# Substitutions in a minibinder against ExoI

The target is the succinoglycan biosynthesis protein ExoI from Mesorhizobium, or possibly one domain of it. The site spans strands, loops and helical segments, and mixes aliphatic, aromatic and charged side chains.

Target sequence: MITRAALLLATAALISSSAAATPLVGIPSVIDGDTIEIHGQRIRLNGIDAPESAQLCLDAAGKKYRCGQRASLTLADFLEAHRPISCIEVDRDQFRRMVAVCTAGGIDIGEWMVRKGYAVDWPKYSAGFYAKAETDARTAKRGLWAGSFDRPWEWRKQMTVQ

Starting minibinder, 83 residues: GRANLFFALFILEHKGLSVEEFMDWLERFAKVMVEDPGPDPPVSSPVTEEDIEEFFRILRERFKDNPKMLALLDRLERELKAM

Structure prediction before any mutation:
Amino acid sequence: MITRAALLLATAALISSSAAATPLVGIPSVIDGDTIEIHGQRIRLNGIDAPESAQLCLDAAGKKYRCGQRASLTLADFLEAHRPISCIEVDRDQFRRMVAVCTAGGIDIGEWMVRKGYAVDWPKYSAGFYAKAETDARTAKRGLWAGSFDRPWEWRKQMTVQ
Amino acid sequence: GRANLFFALFILEHKGLSVEEFMDWLERFAKVMVEDPGPDPPVSSPVTEEDIEEFFRILRERFKDNPKMLALLDRLERELKAM
């Protein structure tokens, strides 16, 4: 005799099999402005690029500040207020790094970081998906856009050559 | 890699784009999908023909009642496979 529980599980399995991906849900730790960790799984936020930990930027007054550290702390503060978070994998590195789109309280975390001016759209990976959020941040002179900075992928190239 | 399939599905489910906005983005996305982004993190998996076929199968099922989208999907798949 098939119980109601067995029937409900079969129904749930059919619904799950029609879904594109199962989210990874948890309480994150922040590694840097575009990288988090849930249950020991490193997660790279897709389509954005945040300043590197060692990266310095210029503020509105032209003074140097640690913009990579600022981005990491801003992300950590946001996620502290919006736990747990949900991540949908969009790529997998077989050496343990997930590339994902993550939401916190219904908010795309990557989009939020770009719109607040603490990360930039990365067209090679997003096809410009976050470009509107970036324009919003730039026109409002938020975060990085209040002063001047090298885009993180350009900054990394300078560090590699040097 | 299947990153691009799930990113497109995330956009469809969570971003509220109009069909026209999604079509514009999808065309730009298809071009980026075949470009080599280089060694910078994140490292993107190479796109396989199987990945391309699955991506378009899912989108065709989603848009099976939209002739304009189906025509676009047919064209984009041909262009990506010809690379």

Every structure and every effect on binding described here comes from computation, not experiment. Each variant is built on and compared with the reference, the best design so far, which is initially the starting design.

## Val32Glu/Gly38Val

Val32Glu/Gly38Val is predicted to diminish binding. It puts a charge on the binder's second helix and a branched side chain in place of a flexible loop glycine. Neither the reference nor the variant docks convincingly, so contacts cannot explain the result.

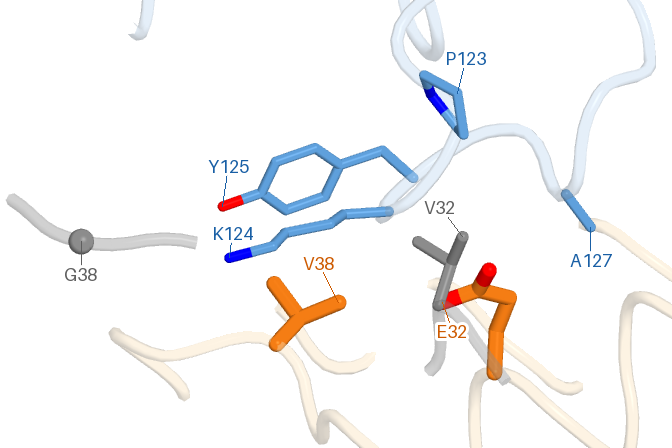
Val32Glu/Gly38Val, with old side chains in gray, new ones in orange, and target Pro123, Lys124, Tyr125 and Ala127 in blue. Dashes in these pictures mark polar contacts in a single prediction; the discussion ignores those that don't recur across predictions.

## Lys15Phe/Trp25Ala

The Lys15Phe/Trp25Ala variant is less likely to bind, by the model. A binder loop trades a positive charge for a ring, while the second helix loses a large aromatic. Either could be costly, but there is no reliable placement to judge from.

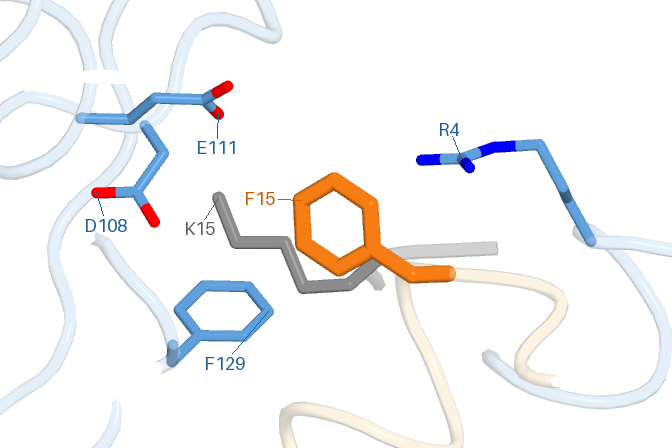
Lys15Phe with target Arg4, Asp108, Glu111 and Phe129.

## Arg2Glu

Arg2Glu is predicted to destabilize the complex. The binder's position remains uncertain, but this lone charge reversal suggests that the start of its first helix suits a base better than an acid.

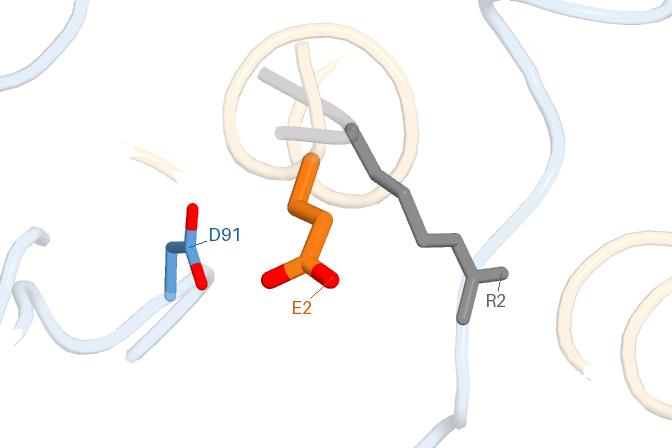
Arg2Glu with target Asp91.

## Phe6Leu/Pro42Asp

Phe6Leu/Pro42Asp leaves predicted binding about the same and is not kept. A smaller hydrophobic residue on the binder's first helix and an acid in place of a loop proline still give no well-defined complex.

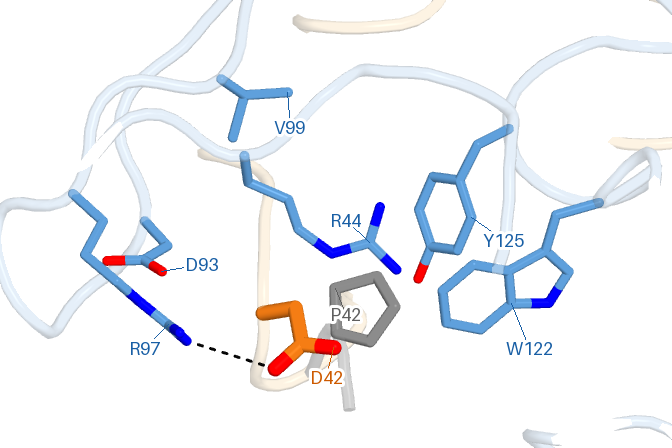
Pro42Asp with target Arg44, Asp93, Arg97, Val99, Trp122 and Tyr125.

## Lys15Val

Lys15Val is predicted to diminish binding. There are no trustworthy contacts to compare, though the single substitution implies that this binder loop benefits from lysine's charge or reach, or dislikes valine's branching.

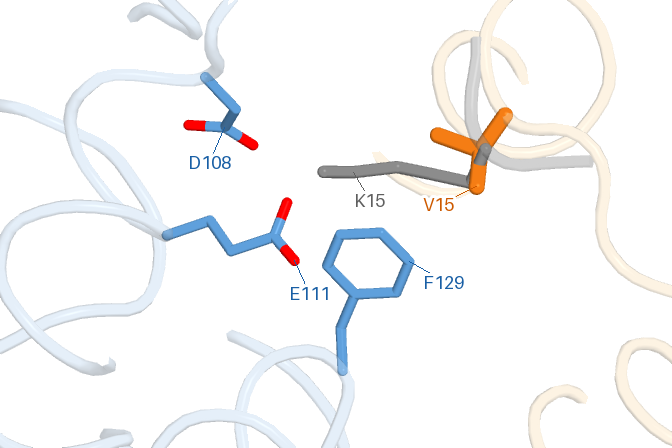
Lys15Val with target Asp108, Glu111 and Phe129.

## Phe7Glu/Val32Phe

With Phe7Glu/Val32Phe, the model finds binding less likely. The binder's first helix exchanges a ring for an acid, and its second gains bulk. The docking is unresolved, and the two effects cannot be separated.

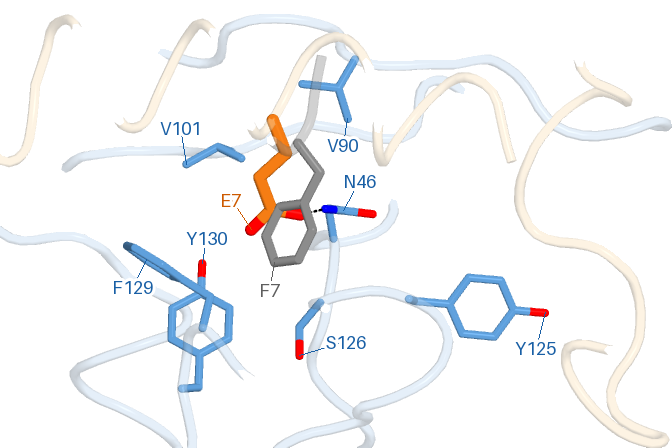
Phe7Glu with target Asn46, Val101, Ser126, Phe129 and Tyr130.

## Ile11Arg/Lys15Arg

Ile11Arg/Lys15Arg is predicted to destabilize the complex, so the starting design remains the reference. Charging a hydrophobic position on the binder's first helix is more drastic than swapping one base for another, but without a credible pose that is only a suspicion about the cause.

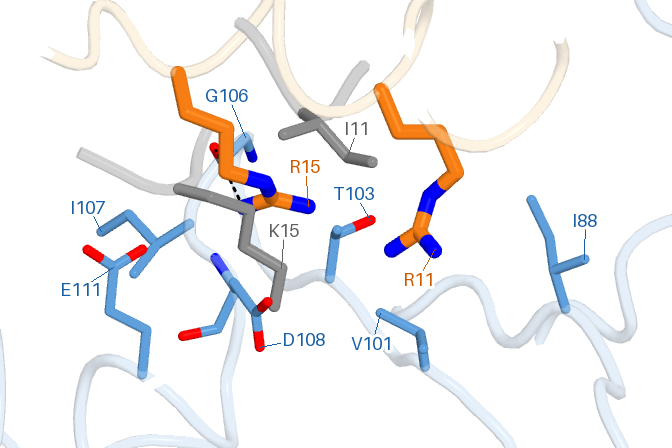
Ile11Arg/Lys15Arg, with the old binder laid onto the new pose, beside target Ile88, Val101, Thr103 and Asp108.

## Phe6Gly

Phe6Gly is predicted to boost binding, and this variant becomes the reference. The binder now takes a definite position, with Gly6 on its first helix just grazing target Ser18 and Val90.

Glycine usually costs a helix some stability and offers almost nothing to pack against, so the likely benefit is clearance. Removing the ring may let the helix settle against the target. Leucine, tried earlier alongside Pro42Asp, may still have been too large.

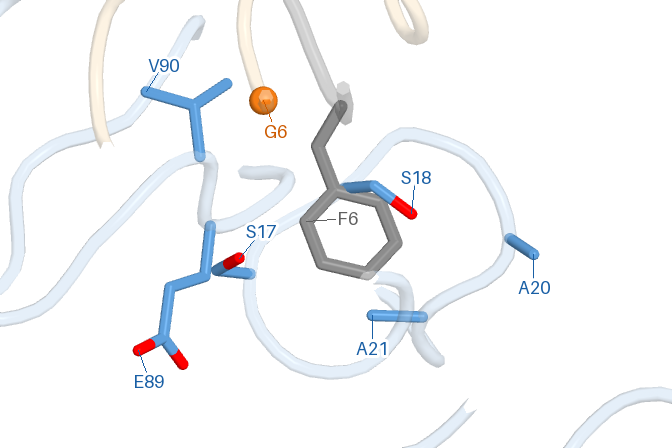
Phe6Gly with target Ser17, Ser18, Glu89 and Val90.

## Phe10Tyr/Phe29Met

Phe10Tyr/Phe29Met is predicted to stabilize the complex greatly, and both substitutions are carried forward. On the binder's first helix, Tyr10 rests against target Ile88 and Val101 as phenylalanine did, keeping a ring on this aliphatic patch. On the second helix, Met29 only brushes target Ala127, like its predecessor.

Elsewhere, binder Asp40 comes to lie against target Lys124, while binder Val32 leaves target Ala127. The binder may have shifted a little, but these contacts do not account for so large a gain, and neither substitution can be credited alone.

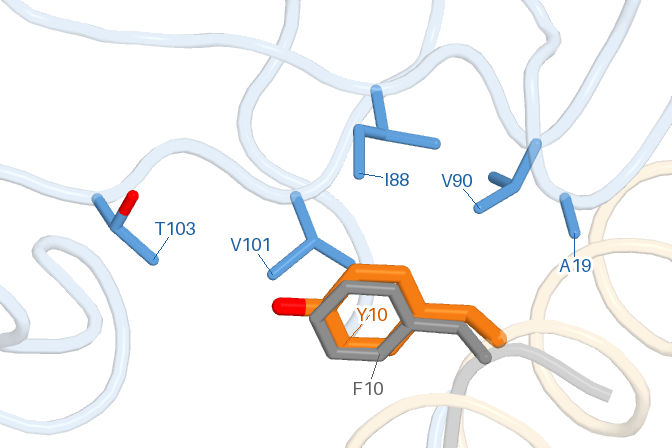
Phe10Tyr with target Ala19, Ile88, Val90, Val101 and Thr103.

## Ala3Ser/His14Tyr

The Ala3Ser/His14Tyr variant is far less likely to bind, by the model. In the reference, these residues lie toward opposite ends of the binder's first helix, Ala3 against target Asp91 and His14 against target Ile88. The variant no longer docks reliably. A closely seated helix may lack room for the added hydroxyl, the larger ring or both.

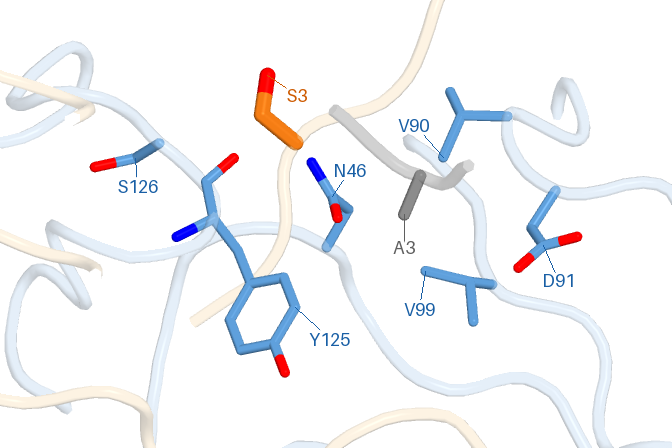
Ala3Ser, with the variant laid onto the earlier design's pose, beside target Asn46, Val90, Asp91 and Tyr125.

## Lys15Glu/Asp36Thr

Lys15Glu/Asp36Thr is predicted to diminish binding sharply. In the reference, binder Lys15 forms a salt bridge with target Asp108 and lies against target Phe129, while binder Asp36, in another loop, packs and pairs with target Lys124. The variant has no dependable placement. Glutamate would face a like charge and threonine cannot form a salt bridge, so lost charge pairing is a plausible cause.

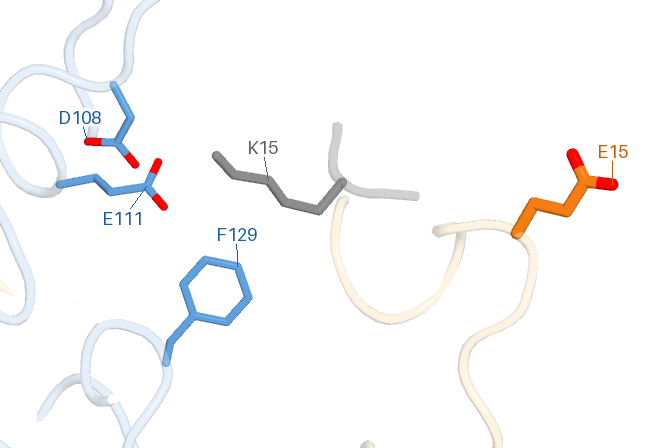
Lys15Glu, with the variant laid onto the earlier design's pose, beside target Asp108, Glu111 and Phe129.

## Lys15Met/Met29Tyr

Lys15Met/Met29Tyr is predicted to destabilize the complex severely, and the docking again becomes uncertain. Methionine keeps much of lysine's length but cannot pair with target Asp108. At binder position 29, tyrosine puts a rigid, polar-tipped ring where methionine only skims target Ala127. The missing charge fits the earlier results, though the tyrosine may contribute too.

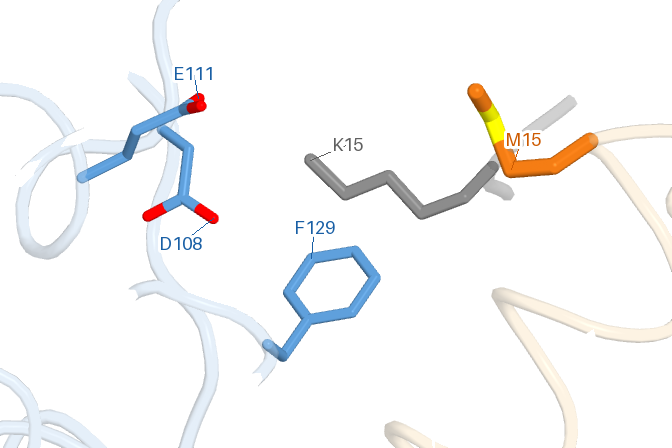
Lys15Met, with the variant laid onto the earlier design's pose, beside target Asp108, Glu111 and Phe129.

## Pro42Glu

Pro42Glu makes the design more likely to bind, by the model, and joins the reference. The binder's loop proline makes a backbone hydrogen bond to target Arg97, whereas glutamate forms a salt bridge with target Arg156.

That pairing appears to outweigh both the nearby like charge of target Glu52 and the loss of binder Asp40's packing against target Lys124. Aspartate brought no evident gain here, but it is shorter and was tested with Phe6Leu in a binder with no settled position.

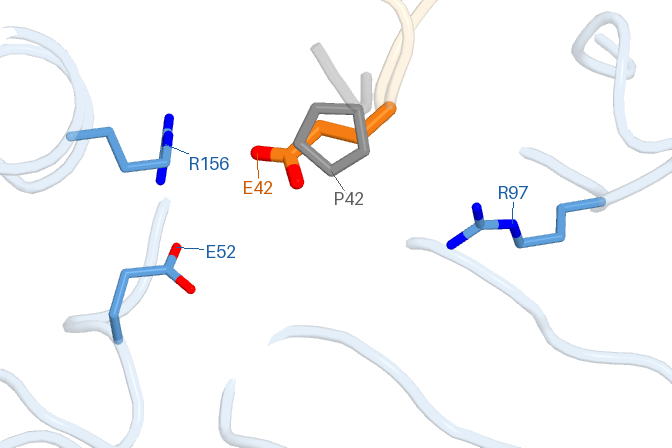
Pro42Glu with target Glu52, Arg97 and Arg156.

## Trp25Tyr/Val43Tyr

Trp25Tyr/Val43Tyr is predicted to boost binding and becomes the reference. On the binder's second helix, Tyr25 does what tryptophan did, lying against target Ser126, Ala127 and Phe129 and hydrogen bonding to the Ser126 backbone. Both side chains combine a ring with a donor.

In the binder's loop, Val43 reaches only target Trp122 and Tyr125. Tyr43 keeps those contacts, extends to target Arg44 and Val99, and hydrogen bonds to target Asn46 and the backbone of Gly47. Binder Val32 also returns to target Ala127, and binder Glu54 meets target Thr11. Better filling of a partly polar pocket by Tyr43 is an attractive explanation, but no variant isolates it.

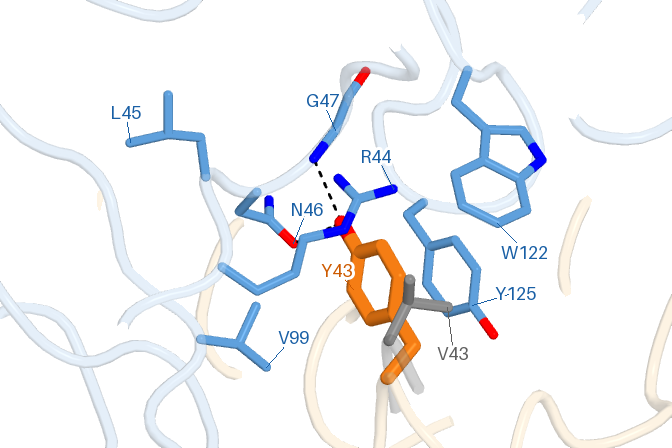
Val43Tyr with target Arg44, Asn46, Gly47, Val99, Trp122 and Tyr125.

## Phe7Met/Lys15Arg

Phe7Met/Lys15Arg leaves the predicted stability of the complex essentially unchanged, and the reference stays. On the binder's first helix, Met7 retains phenylalanine's contacts with target Val101, Phe129 and Tyr130 but loses Asn46 and Ser126. Binder Arg15 preserves the salt bridge to target Asp108 and the packing against Phe129, while binder Glu54 no longer packs against target Thr11.

Keeping a hydrophobic side chain and a positive charge seems sufficient, although opposing effects could cancel. This also hints that Ile11Arg was the costly part of the earlier arginine pair.

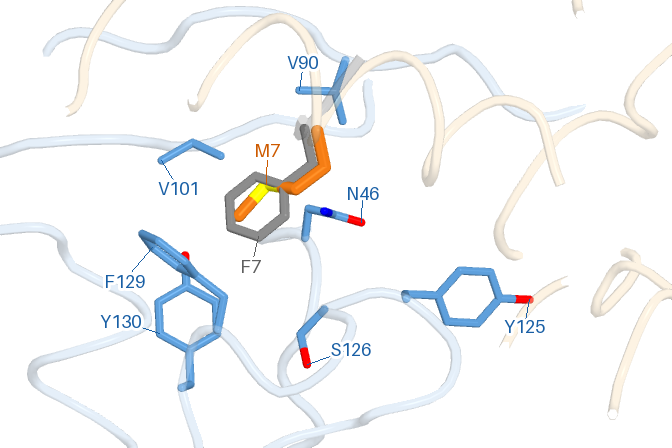
Phe7Met with target Asn46, Val101, Ser126, Phe129 and Tyr130.

## What ExoI wants from a binder

The best design overall carries Phe6Gly/Phe10Tyr/Trp25Tyr/Phe29Met/Pro42Glu/Val43Tyr. By the model, it is far more likely to bind than the starting design, and its interface is confidently placed.

Its sequence: GRANLGFALYILEHKGLSVEEFMDYLERMAKVMVEDPGPDPEYSSPVTEEDIEEFFRILRERFKDNPKMLALLDRLERELKAM

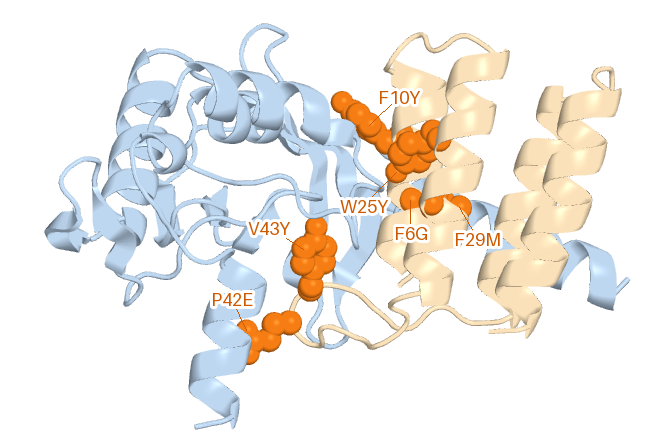
The whole final complex, with the target in pale blue, the binder in pale orange and side chains that differ from the start as orange spheres.

The predictions favor a first helix that sits close to the target, with glycine at binder position 6. Position 7 suits phenylalanine or methionine against target Val101, Phe129 and Tyr130, and position 10 an aromatic ring over target Ile88 and Val101. Rings that can also hydrogen bond suit binder position 25, beside target Ser126, and position 43, among target Asn46, Trp122 and Tyr125.

Complementary charges surround this packing. In the modelled complex, binder Arg2 and Lys15 pair with target Asp91 and Asp108, respectively, and arginine appears acceptable at 15. Binder Asp36 and Asp40 pair with target Lys124, and binder Glu42 with target Arg156.

Single substitutions argue against a bulky ring at binder position 6, an acid at 2 and valine at 15. Less directly, because the substitutions came in pairs, the predictions also disfavor other losses of charge at 15 or 36, added charge at 7 or 11, removing the ring at 25, and enlarging the side chains at 3 and 14.